A proline at the start of a helix stood out in the site, with phenylalanines and small nonpolar residues making up much of the surface around it. The target was an 8-oxo-dGTP diphosphatase from Planctomycetota, and the binder was a 69-residue minibinder. All structures and binding changes here were computed, and none was checked by measurement.

Target sequence: MPATIAAVAIARTGPSGRPEWLVAQRLPAATFGGFWEWPGGKVEPGESGAQAAARELFEEVGVRVAALDLRPVGTPLHAGPIVLELFWTMAPRDAAPRAIGCAQVRWVQASELVGLTFPPANAPLTERIVALDRLITS

Starting binder: MSRYVGLLYRGFVYAYDRETRKVVEVFPAEDVEDAPTVRTRDGEVVDVNADSGYSDEEIRRALVLAYYE

This is the structural model for those sequences.
Amino acid sequence: MPATIAAVAIARTGPSGRPEWLVAQRLPAATFGGFWEWPGGKVEPGESGAQAAARELFEEVGVRVAALDLRPVGTPLHAGPIVLELFWTMAPRDAAPRAIGCAQVRWVQASELVGLTFPPANAPLTERIVALDRLITS
Amino acid sequence: MSRYVGLLYRGFVYAYDRETRKVVEVFPAEDVEDAPTVRTRDGEVVDVNADSGYSDEEIRRALVLAYYE
């Protein structure tokens, strides 16, 4: 059956005034262990993509965001039977991400994303976040 | 044909299990570039001899599916 995946990029205003984006590193023992990724996962029955993205963010890094505050980043991506939805929002002011379902978390500027290794599935998402960052900072 | 085949994509060799359609380990390409095989941490022998029969687009699709499944 087709599967829908929802991923989410949350941003904060960094010390320089530029946005910083939250990325998570996969556990070493996981498939693609050690690679960086955007928090996310499969949309469950009865969930919207935004609801799944919010749930997965909390499960992986412990940050709560309202699904209603999530905004789409572009249109859904297709890879065979997989549909990939990307969302974004500003992190809550008091967000304190933790490495719950991952090896570590980092807040990174868009310029730092090129130095991180992402799985092939995440490369288009990272491109979209870089483009969004330019719109936000322009 | 070997169960485990190395799929080269953008500087990495992905140890791909053709029976389960999953990636079982990933190697930097420079770590395996002169060997016909490489062993995973679990001892599986991966054929990295490049004659996989996969096009670049087929490799990308397989890796995307393996990542999400």

In the starting model, the binder's strands laid Tyr9, Phe12, Tyr14, Val23 and Val26 across target Phe32, Phe35, Thr117 and that proline, Pro120. The binder's helix added Leu63, Val64, Leu65, Tyr67 and Tyr68. Each trial was compared with the parent sequence, meaning the best design up to that point.

Trial 1. Given Y9F+R41E, the model expected diminished binding. Binder Tyr9 had rested on target Pro120, while Arg41, in a binder loop, had grazed target Pro28 and Ala29. The variant could not be placed reliably, so its contacts offered no explanation, and neither change was kept.

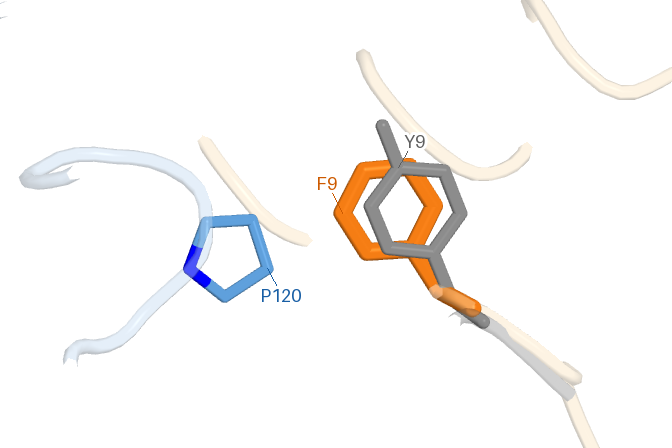
Y9F laid onto the parent's pose beside target Pro120, with the old side chain gray, the new one orange and the target blue. Dashes in these pictures mark polar contacts in a single prediction; the text counts only contacts that most of the models share.

Trial 2. V26I+R60F, compared with the parent sequence, was predicted to enhance affinity. On the binder's third strand, Ile26 kept valine's contact with target Phe35 and also reached Phe32. In the binder's helix, Arg60 had lacked a steady partner, whereas Phe60 lay against target Ala79 and Pro124. Binder Arg10 also gained a salt bridge to target Glu127. Both changes plausibly covered more nonpolar surface, though their shares could not be separated. Both were carried forward.

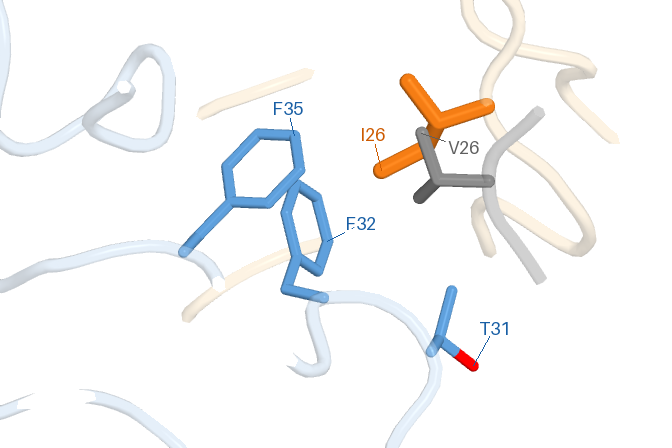
V26I with target Thr31, Phe32 and Phe35.

Trial 3. The computed verdict on R61E was improved binding. Like the arginine before it, Glu61 in the binder's helix touched target Ala79 and Gly80, but it added a hydrogen bond to the Gly80 backbone. A carboxylate can accept a bond from a backbone NH, which an arginine side chain cannot, and this may explain the gain. R61E joined the parent sequence.

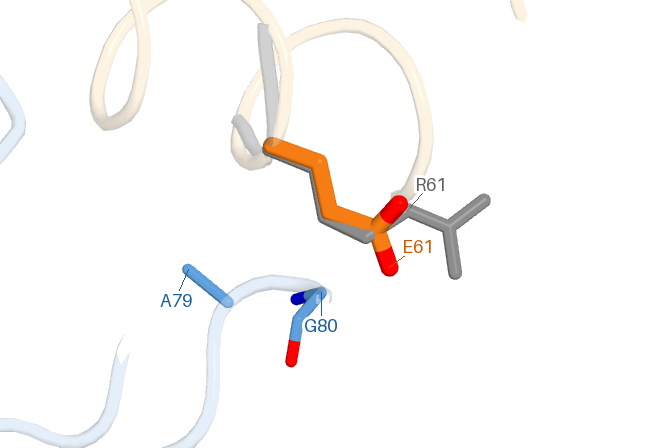
R61E with target Ala79 and Gly80.

Trial 4. Following R21K+L63F, predicted affinity decreased sharply. Binder position 21 had no lasting target contact as either residue. Binder Leu63 had sat on target Pro120, and Phe63 spread to Phe32 and Pro119 as well, while binder Arg10 and Val23 lost their respective contacts with target Ala123 and Thr31. The ring may have gained its reach at the expense of the surrounding fit. The pair was dropped.

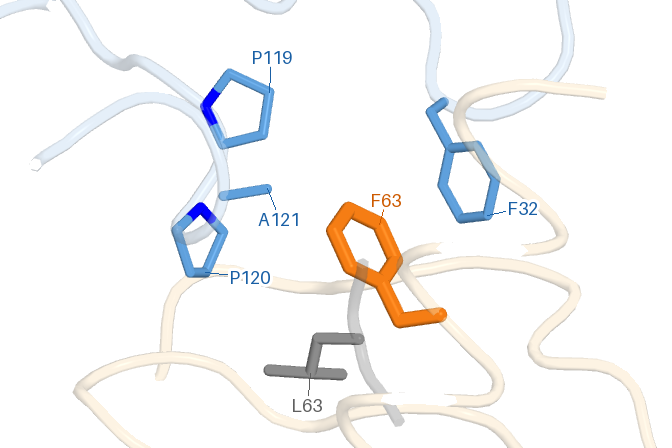
L63F with target Phe32, Pro119, Pro120 and Ala121.

Trial 5. The modelled outcome of L63F+Y67Q was a complex of about unchanged stability. Binder Phe63 met only target Pro120, as leucine had. Binder Tyr67 had hydrogen-bonded to target Arg26 and Glu37; Gln67 kept both partners, Arg26 through a backbone bond, and added Asn122. One change might have offset the other, but this trial alone could not show it. The parent sequence stayed.

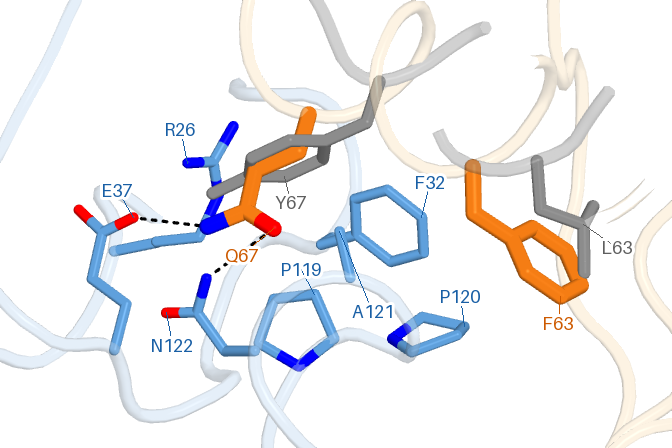
L63F+Y67Q with target Arg26, Phe32, Glu37, Pro120 and Asn122.

Trial 6. Given Y67Q+E69R, the model expected improved binding. Binder Gln67 traded tyrosine's hydrogen bonds to target Arg26 and Glu37 for bonds to Asn122 and the Ala121 backbone, while staying against Phe32 and Pro119. Binder Tyr9 gained a bond to the backbone of target Pro120. The binder's last residue only brushed target Met1, whether glutamate or arginine. The contacts suggested that a slim amide suited this spot, but a benefit from the charge reversal remained possible. Both changes were carried forward.

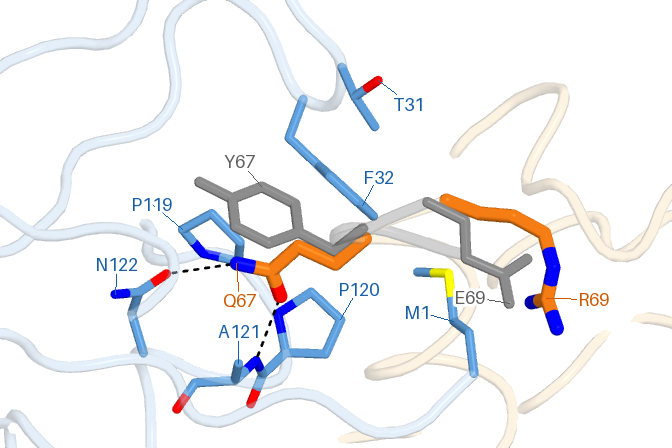
Y67Q+E69R with target Met1, Phe32, Pro119, Ala121 and Asn122.

Trial 7. L63F alone was predicted to reduce affinity greatly relative to the parent sequence. Binder Phe63 still lay on target Pro120, but binder Tyr9 lost its bond to that proline, and binder Arg10 and Glu61 left target Pro124 and Gly80, respectively. With the change isolated, the likely reading was that a rigid ring fitted over the proline less well than leucine. Leu63 stayed.

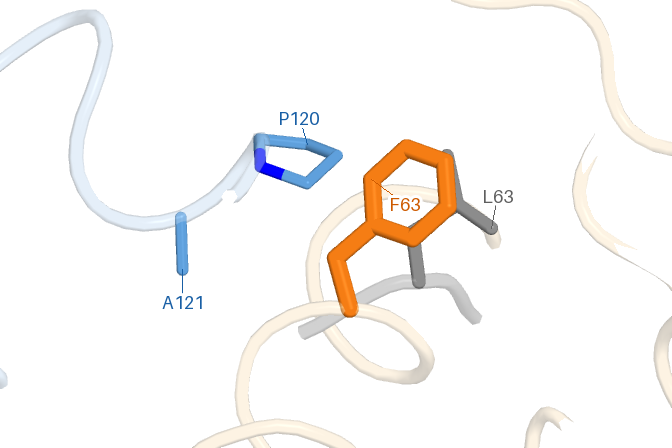
L63F with target Pro120 and Ala121.

Trial 8. The computed verdict on R41E+R69E was reduced binding. Binder position 41 had no steady partner before or after, and position 69 exchanged a glancing contact with target Met1 for one with Lys42. The contacts did not explain the loss, although the binder had become more negative overall. Neither change was kept.

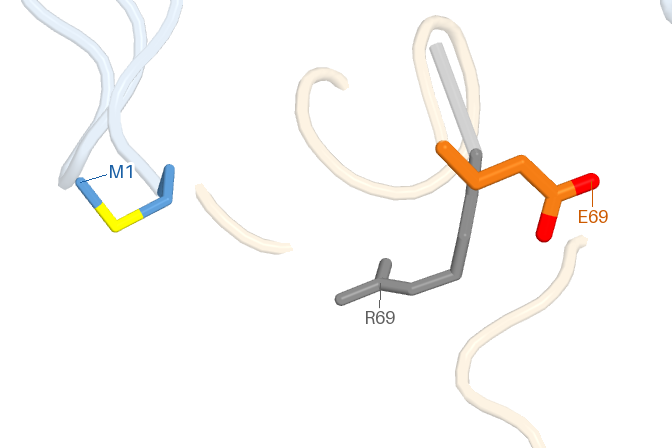
R69E with target Met1.

Trial 9. Following Q67V, predicted affinity fell steeply. Binder Gln67 had hydrogen-bonded to target Ala121 and Asn122, and the variant had no dependable placement to compare with it. Valine is shorter, has no polar side-chain group and is less suited to a helix, any of which could have mattered. Gln67 was retained.

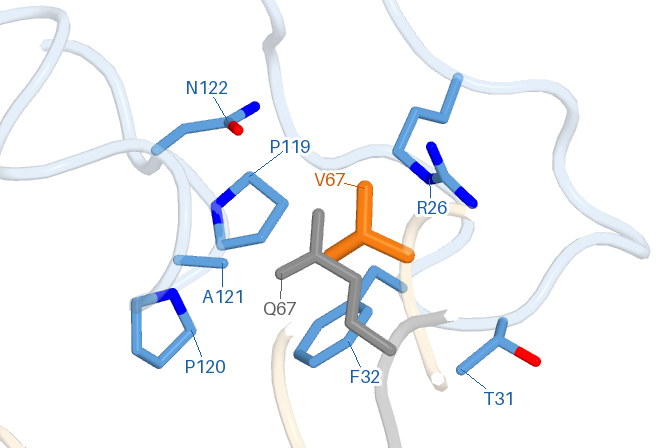
Q67V with target Phe32, Pro119, Ala121 and Asn122.

Trial 10. The modelled outcome of V23I+L63F was a destabilized complex. Val23, on the binder's third strand, had touched target Phe32, but Ile23 held no steady contact. Binder Phe63 met target Pro120 and Ala121, and binder Tyr9 again lost its backbone bond. The loss was milder than with L63F alone, for reasons the contacts left unclear. The pair was discarded.

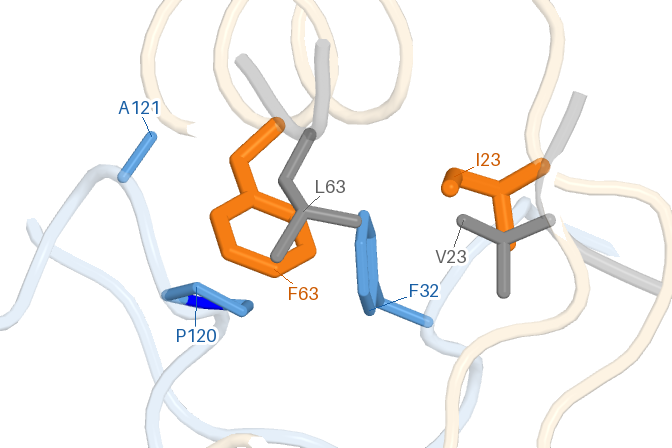
V23I+L63F with target Phe32, Pro120 and Ala121.

Trial 11. Given A50P+R69E, the model expected much diminished binding. Binder loop position 50 had no steady target contact in either form, and Glu69 merely grazed target Lys42 in place of Met1. Farther off, binder Tyr9 lost its hydrogen bond and Arg10 left target Ala123 and Pro124. Proline might have strained the loop, but the direct contacts did not account for so large a drop. The parent sequence stood.

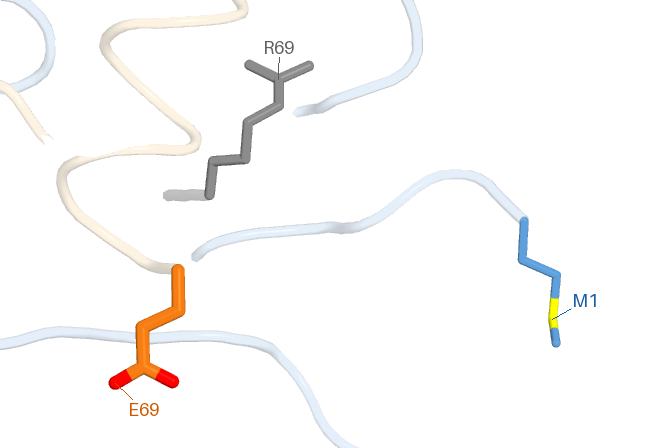
R69E beside target Met1.

Trial 12. V23I alone was predicted to reduce affinity. Binder Ile23 gave up valine's contact with target Phe32 and only skimmed Thr31. The same substitution had extended the reach of binder position 26, but here the extra carbon seemed to fit poorly. Val23 stayed.

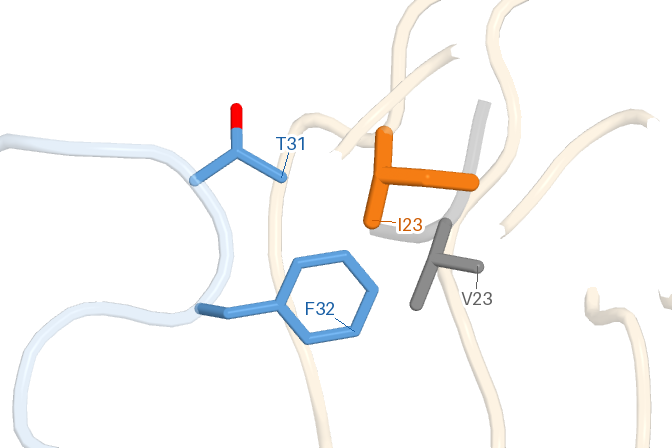
V23I with target Thr31 and Phe32.

Trial 13. The computed verdict on E61V+Q67F was reduced binding. Binder Val61 kept target Ala79 but lost Gly80. Binder Phe67 lay against target Arg26, Phe32, Pro119 and Ala121 without glutamine's hydrogen bonds. Nonpolar contact apparently did not make up for the polar groups removed, though the cost could not be assigned to either position. Neither change was kept.

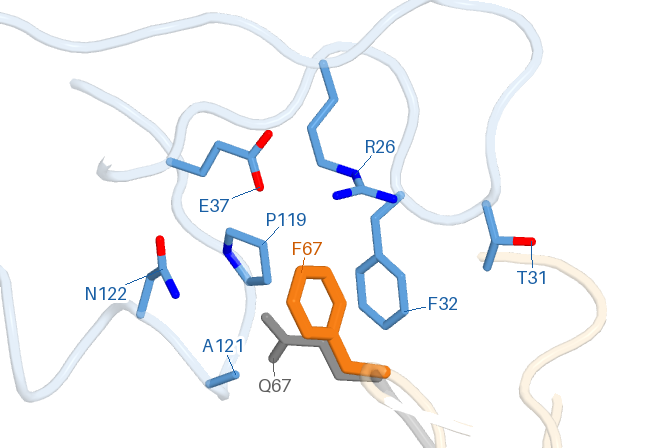
Q67F with target Arg26, Phe32, Pro119, Ala121 and Asn122.

Trial 14. Following F60S+L63F, predicted affinity decreased greatly. Binder Phe60 had spanned target Leu77, Ala79 and Pro124, while Ser60 reached only Ala79. Binder Phe63 remained on target Pro120, and the binder as a whole shifted. Serine probably left that nonpolar patch poorly covered, but L63F had caused a large predicted loss by itself. The pair was dropped.

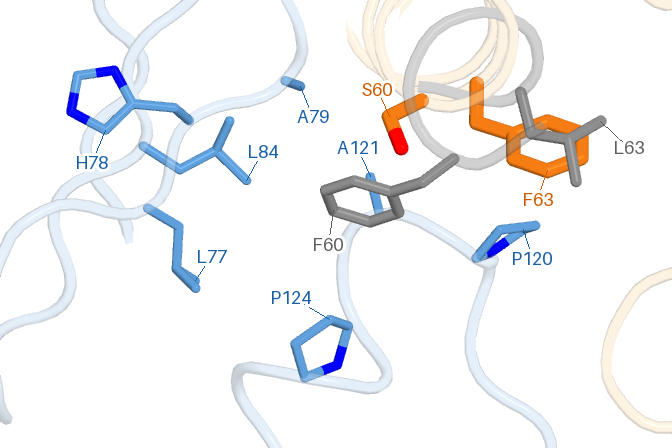
F60S+L63F with target Leu77, Ala79, Pro120 and Pro124.

Trial 15. The modelled outcome of Y14L+F60Y was a strongly destabilized complex. Tyr14, on the binder's second strand, had bridged target Phe32 and Pro120, and Leu14 held neither. Binder Tyr60 kept target Ala79 and Pro124 and bonded to the Ala121 backbone, but lost Leu77. Either change could have been responsible, and the new hydrogen bond did not rescue the pair, which was set aside.

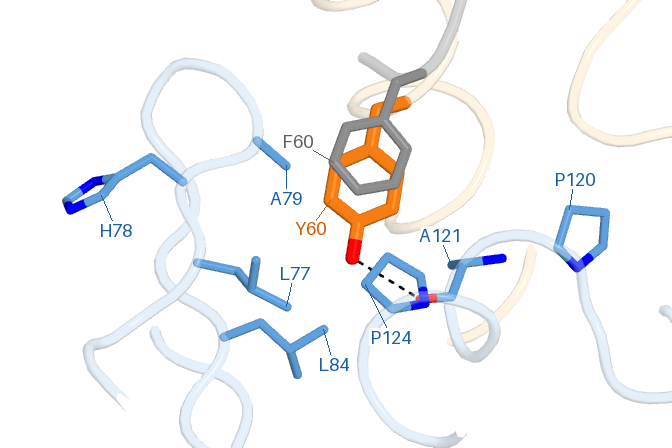
F60Y with target Leu77, Ala79, Ala121 and Pro124.

Trial 16. Given Y14M, the model expected greatly diminished binding. Like leucine, binder Met14 made no lasting contact with the target, and binder Val23 again came away from target Phe32. A flexible nonpolar chain seemed unable to replace a broad ring between target Phe32 and Pro120. Tyr14 was retained.

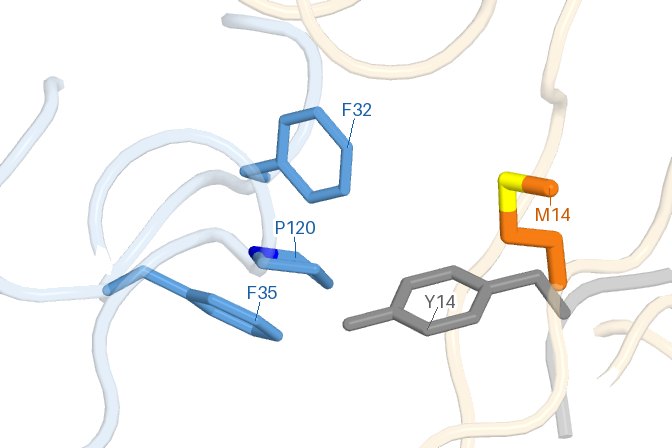
Y14M with target Phe32, Phe35 and Pro120.

Trial 17. I26T, compared with the parent sequence, was predicted to reduce affinity. Binder Ile26 had nestled against target Phe32 and Phe35, which Thr26 scarcely reached. Threonine is also branched and suits a strand, so its smaller size and polar hydroxyl were the likelier causes. Ile26 stayed.

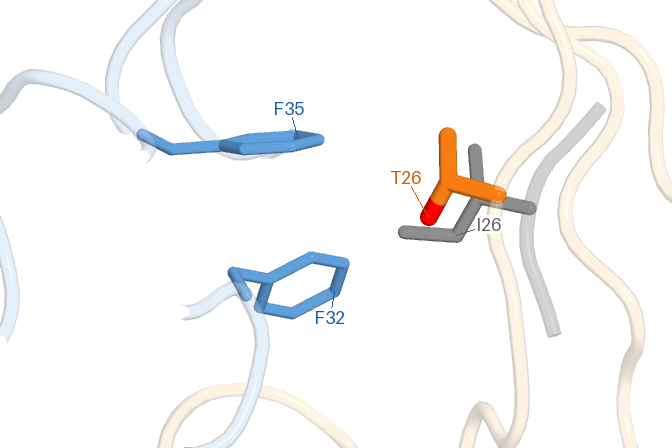
I26T with target Phe32 and Phe35.

Trial 18. The computed verdict on Y14F+F60E was much reduced binding. Binder Phe14 preserved the contacts with target Phe32 and Pro120, whereas binder Glu60 kept target Ala79 but lost Leu77 and Pro124. The binder moved, and its Arg10 lost the salt bridge to target Glu127. This pointed to the charge placed on a nonpolar patch, although Y14F was never tested alone. Neither change was kept.

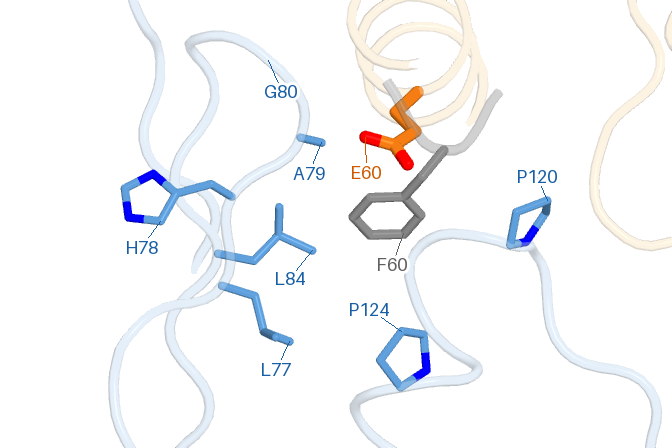
F60E with target Leu77, Ala79, Gly80 and Pro124.

Trial 19. Following F60Q+Q67H, predicted affinity decreased. Binder His67 hydrogen-bonded to target Arg26 and Glu37, much as tyrosine had, in place of glutamine's bonds to Ala121 and Asn122. Binder Gln60 held only target Ala79, and the binder shifted, as it had with serine and glutamate there. Loss of the ring at position 60 was a plausible cause, though not an isolated one. The parent sequence stayed.

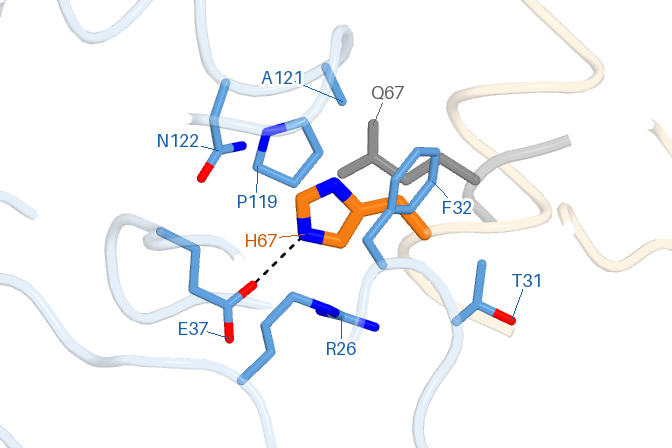
Q67H with target Arg26, Phe32, Glu37, Ala121 and Asn122.

The best design overall came from trial 6 and carried V26I+R60F+R61E+Y67Q+E69R. It was predicted to bind far better than the start, and its interface was modelled with confidence.

Final binder: MSRYVGLLYRGFVYAYDRETRKVVEIFPAEDVEDAPTVRTRDGEVVDVNADSGYSDEEIFEALVLAQYR

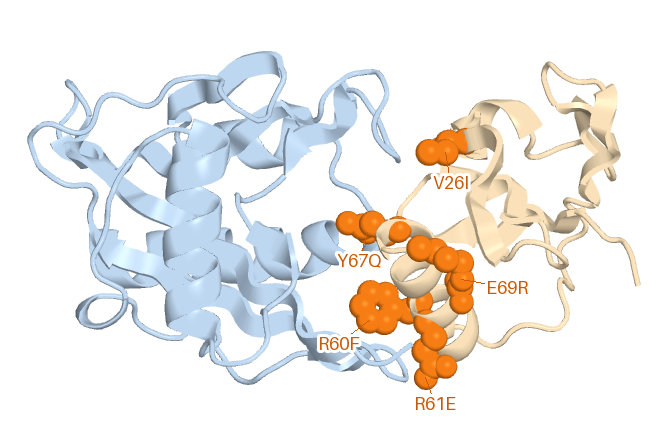
The whole final complex, with the target pale blue, the binder pale orange and the side chains that differ from the start as orange spheres.

The predictions favored a binder that covered the nonpolar surface around target Pro120 with closely sized side chains. On the binder's strands, that meant an aromatic ring at position 14 between target Phe32 and Pro120, valine at 23 against Phe32, and isoleucine at 26 against Phe32 and Phe35. On its helix, it meant phenylalanine at 60 over target Leu77, Ala79 and Pro124, and leucine at 63 on Pro120, although the evidence for position 60 came entirely from paired changes. Binder Val64, Leu65 and Tyr68 completed the nonpolar face but were never varied.

The favored polar residues were binder Gln67, bonded to target Asn122 and the Ala121 backbone, and binder Glu61 beside target Gly80, though its hydrogen bond was absent from the final model. Binder Tyr9 bonded to the backbone of target Pro120, and binder Arg10 paired with target Glu127. The predictions went against extra bulk at binder positions 23 and 63, nonaromatic residues at 14, threonine at 26 and valine at 67. With less certainty, they also went against small or charged replacements for the ring at 60, glutamine there, and glutamate at 41 or 69.